Side-chain replacements in a nanobody against a Natranaerobius DUF370 protein

The target is a DUF370 domain-containing protein from Natranaerobius, possibly one domain of it. The site combines helices, strands and loops, with hydrophobic and charged residues side by side.

Target sequence: MFVHIGDNIVLPIKEIVGIFDISVLEDKATRDFLKISEEEGFVKNNKYDNRERSFVLTGQNIYFSPITSVTLKKRIEKIYNQQDGDLFEQEEEDEIDNT

Starting nanobody: QVQLVESGGGLVQAGGSLRLSCAASGSTFSNLIMGWYRQAPGKQRDFLAVIWSEGMPLYADSVKGRFTISRDNAKNTAYLQMNSLKVEDTAVYYCAAIDFESSGTSYWGQGTQVTVSS

A model of the two together, with the target as the first chain:
């Protein structure tokens, strides 16, 4: 299962460790972590053009997103619900078999 | 709430080594990004190293090759191995944690003094 995080970036949901609102950059330790991660090449899309609303931490990389952390989390929830909904729709369709 | 306790500081001769420990409690340790900082008298607190997950250590240029950060998730502990110590390494050393389940909230230990004598 994958989630679109904007800027044509799609991530496997199982690789996501955390999703943070951009306001967490007010915290010094978080800024230091992101700075050294960028210097070492782990930030994959660092445009820094004031469009960033969140960042996504995976096991190996960090991605900035123009989409808020709340919206990204809701997208992930919706993807899981659509998977369940698709399963229910298949079962209902099988029950309505038209001969 | 995360609580951090540093240990292992002390007096050491230049060229010597020390190993600092940071014991964490109050959260699942594997959810923490662990880091080390230091602050010399009259200076800003300096970033030294961070370890994100098993095998993902990152270092400030000033300590690369001399300091090694590691973590032992079974013991809920992060370490800073400091080798080839210089007088300029004299500072209070702080452990930090970022809890990504708490929206990136950071926590700090009380600090441990490291003094490097010539």
């Amino acid at each position: 299962m994958f989630v679109h995080i904007g800027d044509n970036i799609v991530l496997p949901i199982k690789e996501i460790v955390g999703i943070f609102d951009i306001s967490v950059l007010e915290d010094k330790a978080t800024r230091d972590f992101l700075k050294i991660s960028e210097e070492e090449g782990f930030v994959k899309n660092n445009k820094y053009d004031n469009r960033e609303r969140s960042f996504v931490l995976t096991g190996q990389n960090i991605y900035f997103s123009p989409i808020t952390s709340v919206t990204l989390k809701k997208r992930i929830e919706k993807i899981y619900n659509q998977q369940d909904g698709d399963l229910f729709e298949q079962e209902e369709e099988d029950e309505i078999d038209n001969t | 709430q995360v609580q951090l306790v540093e240990s292992g500081g002390g007096l050491v001769q230049a060229g010597g080594s020390l190993r600092l420990s940071c014991a964490a409690s109050g959260s699942t340790f594997s959810n923490l990004i662990m880091g080390w900082y230091r602050q010399a008298p009259g200076k800003q607190r300096d970033f030294l190293a961070v370890i994100w997950s098993e095998g993902m250590p990152l270092y400030a240029d000033s300590v690369k090759g001399r300091f090694t950060i590691s973590r032992d998730n079974a013991k809920n502990t992060a370490y800073l191995q400091m080798n080839s110590l210089k007088v300029e390494d004299t500072a209070v050393y702080y452990c930090a944690a970022i809890d990504f389940e708490s929206s990136g909230t950071s926590y700090w230990g009380q600090g441990t003094q490291v003094t490097v004598s010539s």

Numbering is sequential along each chain, with no antibody scheme applied. All structures, and all judgments of whether binding rises or falls, are computed rather than measured. Each variant is built on and compared with the best design so far, the working design.

The W52->F variant is a far worse predicted binder than the starting design. In CDR2, W52 touches target F33, L57, G59, Q60 and I62 and hydrogen-bonds to the T58 backbone. The variant has no reliable pose, and the smaller ring probably cannot span this patch. Tryptophan stays.

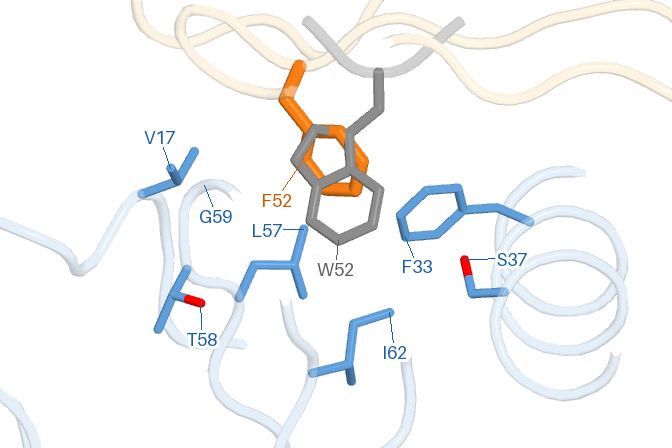
W52->F near target F33, L57 and I62, with the old side chain gray, the new one orange and target residues blue. These views use one predicted model apiece and draw its polar contacts as dashes; the discussion ignores those that don't recur across predictions.

F100->I versus the working design: the variant is predicted to bind tighter, and it becomes the working design. Both side chains at this CDR3 position meet target V17 and F20, so the contacts do not explain the gain, though a compact branched shape may fit better. Binder W52 loses its hydrogen bond to target T58.

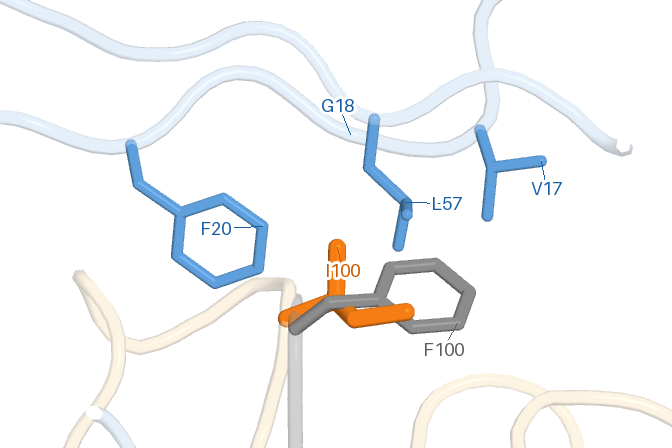
F100->I beside target V17 and F20.

With L58->Y in the binder, predicted affinity falls sharply. This CDR2 leucine lies against target I36, S37, E40 and F42. The tyrosine variant cannot be placed with confidence, perhaps because a long, rigid ring crowds that space. Leucine is kept.

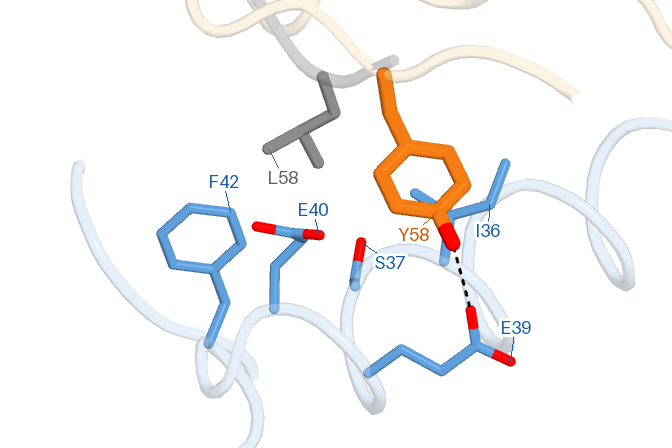
L58->Y among target I36, S37, E40 and F42.

It would seem that I33->V leaves predicted affinity lower. At this CDR1 position valine still touches target F33, but being a carbon shorter it may cover the ring less well. The hydrogen bond from binder W52 to target T58 returns without rescuing the variant, which is dropped.

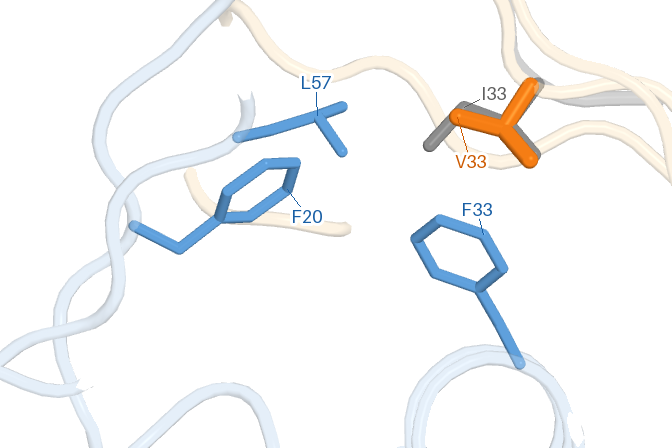
I33->V next to target F33.

For the binder carrying I33->K + Y59->R, modelled association is strongly disfavored, and the pair is discarded. Binder I33 rests on target F33, while Y59 in CDR2 only grazes target I36. No dependable pose emerges. A charge at a hydrophobic contact is a plausible cause, but the two replacements cannot be separated.

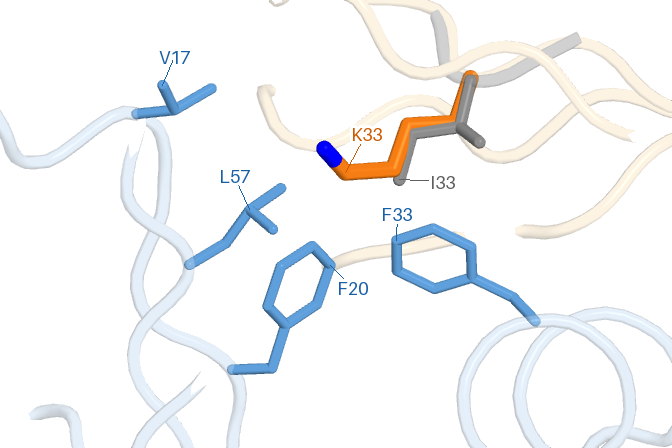
I33->K near target F20, F33 and L57, with the variant laid onto the earlier pose.

It seems that S106->R is highly unfavorable to predicted binding. The CDR3 serine hydrogen-bonds to target D27. Arginine might be expected to pair with that acid, yet the model finds no convincing complex, possibly for lack of room. Serine remains.

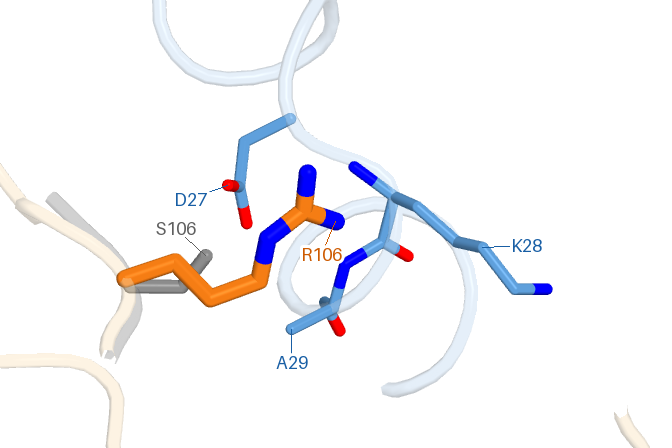
S106->R by target D27, K28 and A29, overlaid on the earlier pose.

The L58->F + I98->T variant is a much worse predicted binder and is set aside. It puts another ring in place of the leucine at target I36 and F42, and a polar group in place of the CDR3 isoleucine on target A29 and T30. Its pose is uncertain, and either replacement could be responsible.

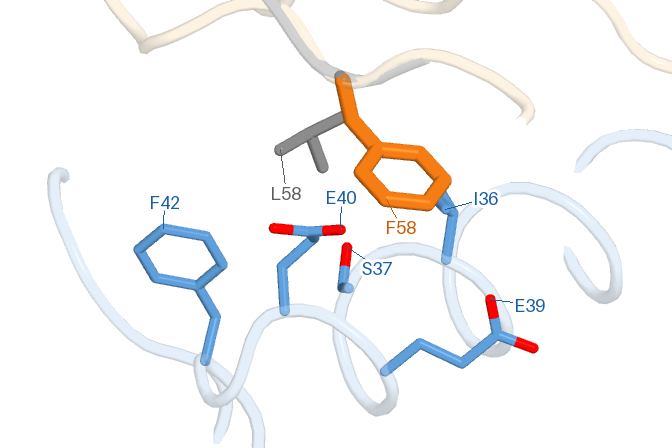
L58->F near target I36, E40 and F42, superimposed on the earlier pose.

S53->F + T105->K versus the working design: tighter binding is predicted, and both are carried forward. In CDR2, S53 has no steady contact, whereas phenylalanine reaches target V17 and L57. Position 105 in CDR3 has none before or after, and binder I98 trades target T30 for F33. Added hydrophobic contact is a likely contributor, though neither replacement is tested alone.

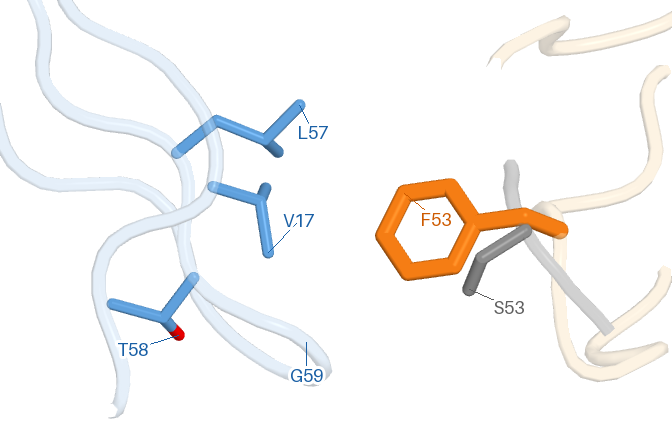
S53->F beside target V17 and L57.

When W52->F + S103->D + S106->E go into the binder, computed affinity drops steeply. In CDR3, D103 gains a salt bridge to target K73, and E106 hydrogen-bonds to the target backbone at K28 and A29, close to the like-charged D27. However, binder F52 keeps only target L57 from the tryptophan's broad patch, and binder G104 loses its backbone hydrogen bond to target T30. The earlier W52->F result makes that replacement the main suspect. None is kept.

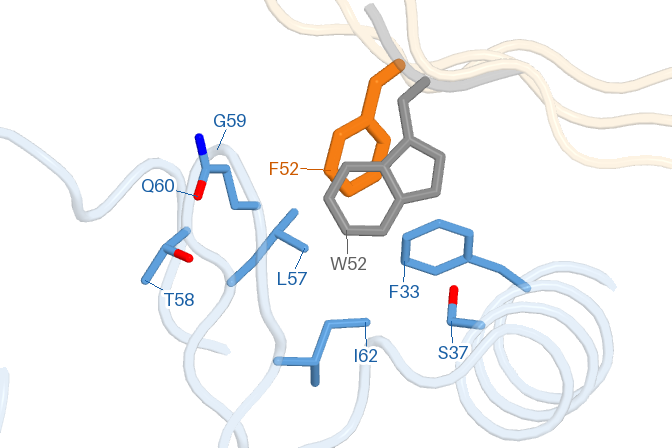
W52->F with target F33, L57, Q60 and I62.

Y59->N + S106->G appears to leave predicted affinity far lower, so the working design stands. Asparagine replaces a ring that just brushes target I36, and glycine removes the hydroxyl bonded to target D27 while making CDR3 more flexible. Without a trustworthy pose, the cause stays open.

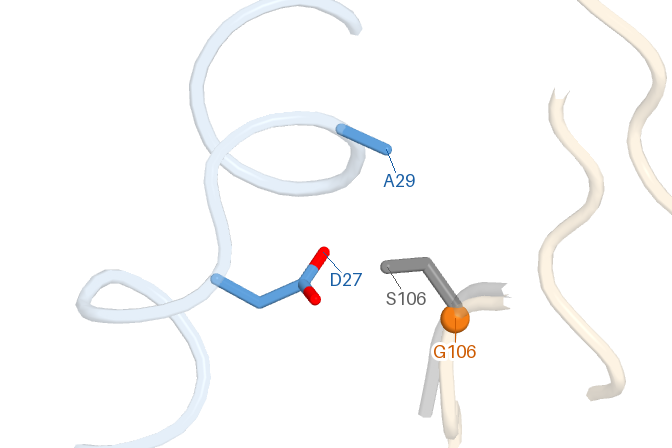
S106->G near target D27 and A29, placed on the earlier pose.

With F53->Y + I98->V, modelled association is heavily disfavored. Tyrosine adds a hydroxyl where binder F53 meets target V17 and L57, and valine shortens the side chain against target A29 and F33. Either could spoil a close hydrophobic fit, but the pose is too doubtful to tell. Both are dropped.

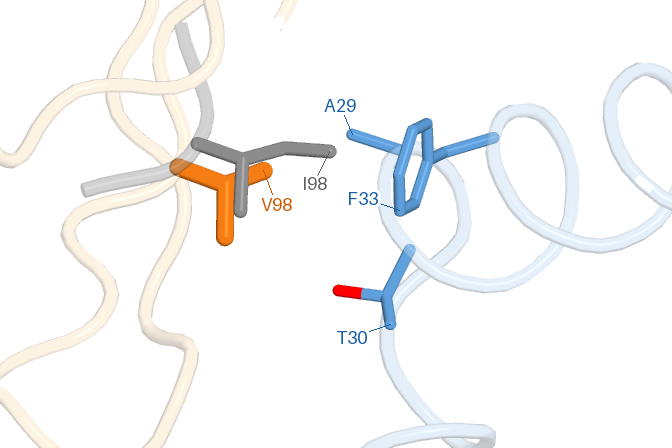
I98->V beside target A29, T30 and F33.

S106->N seems very unfavorable to predicted binding and is not kept. Asparagine could in principle replace serine's hydrogen bond to target D27, yet no well-defined complex results. Polarity alone is apparently not enough here.

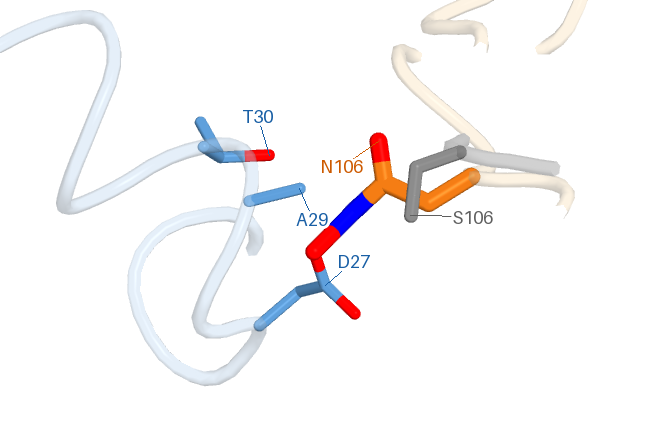
S106->N near target D27, A29 and T30.

The S103->D variant is a better predicted binder and becomes the working design. Like serine, aspartate only skims target F20 and V24, and the salt bridge to target K73 seen earlier does not appear. The contacts leave this gain unexplained.

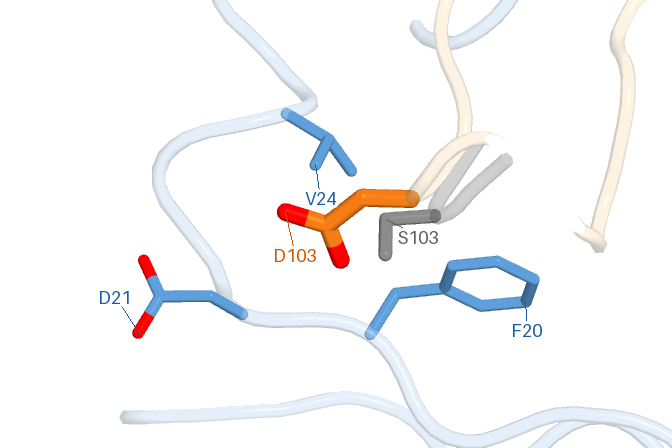
S103->D near target F20, D21 and V24.

I33->W + V50->R + I100->L versus the working design: far weaker binding is predicted, and all are discarded. Binder I33 and V50, the latter in CDR2, both rest on target F33, so bulk and charge arrive at that ring together. Leucine also reshapes the contact with target V17 and F20. No credible pose is found to apportion the loss.

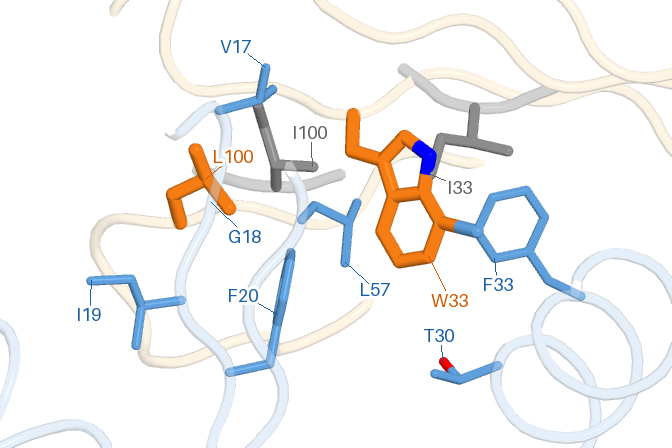
I100->L and I33->W with target V17, F20, F33 and L57.

With F53->L + G104->Q + S106->D in the binder, predicted affinity rises, and all are adopted. Binder L53 keeps target V17 but gives up L57. Q104 trades glycine's backbone hydrogen bond to target T30 for a bond to the I19 backbone and contact with F20. D106 hydrogen-bonds to the target backbone at K28, A29 and T30 and to the T30 side chain, while framework W108 now meets target K28 and A29.

A short carboxylate is well suited to accepting bonds from backbone amides, which may outweigh repulsion from target D27. No variant isolates its share of the gain.

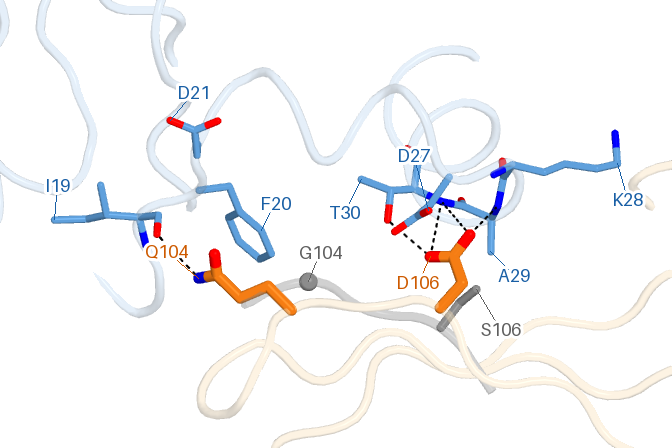
S106->D and G104->Q with target I19, F20, D27, K28, A29 and T30.

It would seem that I100->F leaves predicted affinity much lower. Phenylalanine keeps target F20 but loses V17, whereas isoleucine touches both. This agrees with the earlier preference at this position, and isoleucine stays.

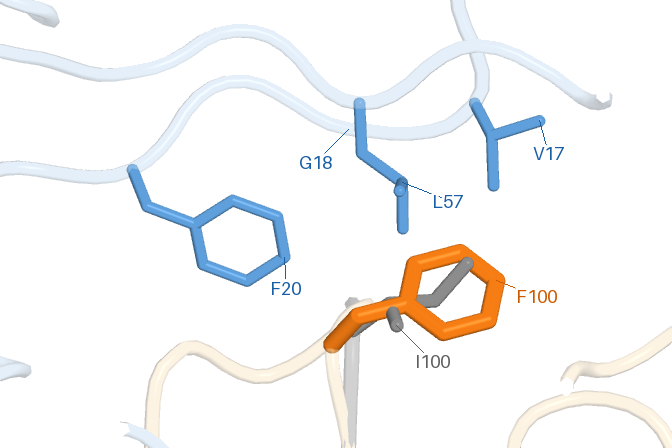
I100->F beside target V17 and F20.

The best design overall carries S53->L + F100->I + S103->D + G104->Q + T105->K + S106->D. It is predicted to bind far better than the start, with a confidently modelled interface.

Final nanobody: QVQLVESGGGLVQAGGSLRLSCAASGSTFSNLIMGWYRQAPGKQRDFLAVIWLEGMPLYADSVKGRFTISRDNAKNTAYLQMNSLKVEDTAVYYCAAIDIESDQKDYWGQGTQVTVSS

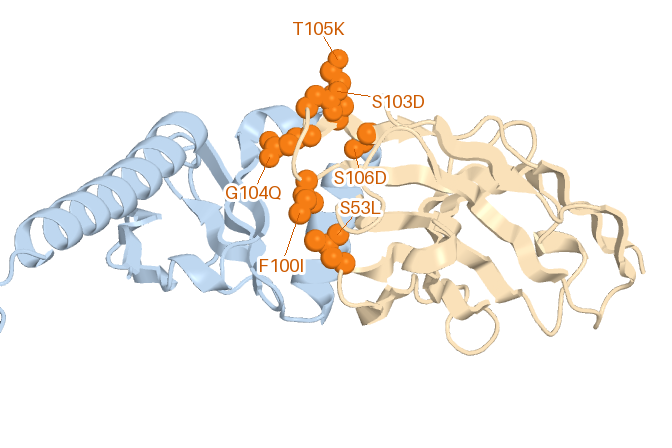
The whole final complex, with the target pale blue, the binder pale orange and side chains that differ from the start as orange spheres.

Against this target, the predictions favor a closely fitted hydrophobic core. That means tryptophan at binder position 52 across the target surface from F33 to I62, leucine at 58 against target I36 and F42, and isoleucine at 100 on target V17 and F20. Binder I33, V50 and I98 surround target F33, and a nonpolar side chain at 53 reaches target V17.

Around that core, the favored design has aspartate at binder 106 on the target backbone from K28 to T30 and glutamine at 104 by target I19, a pair supported only in combination with L53. Aspartate at 103 is favored for reasons that are unclear. The framework adds untested contacts, including binder Y37 and F47 with target D32 and a salt bridge from binder K64 to target E40.

The predictions disfavor smaller side chains at binder 33 and 52, aromatic rings at 58 and 100, and arginine or asparagine at 106. On weaker evidence from combined replacements, they also argue against placing positive charge or extra bulk against target F33.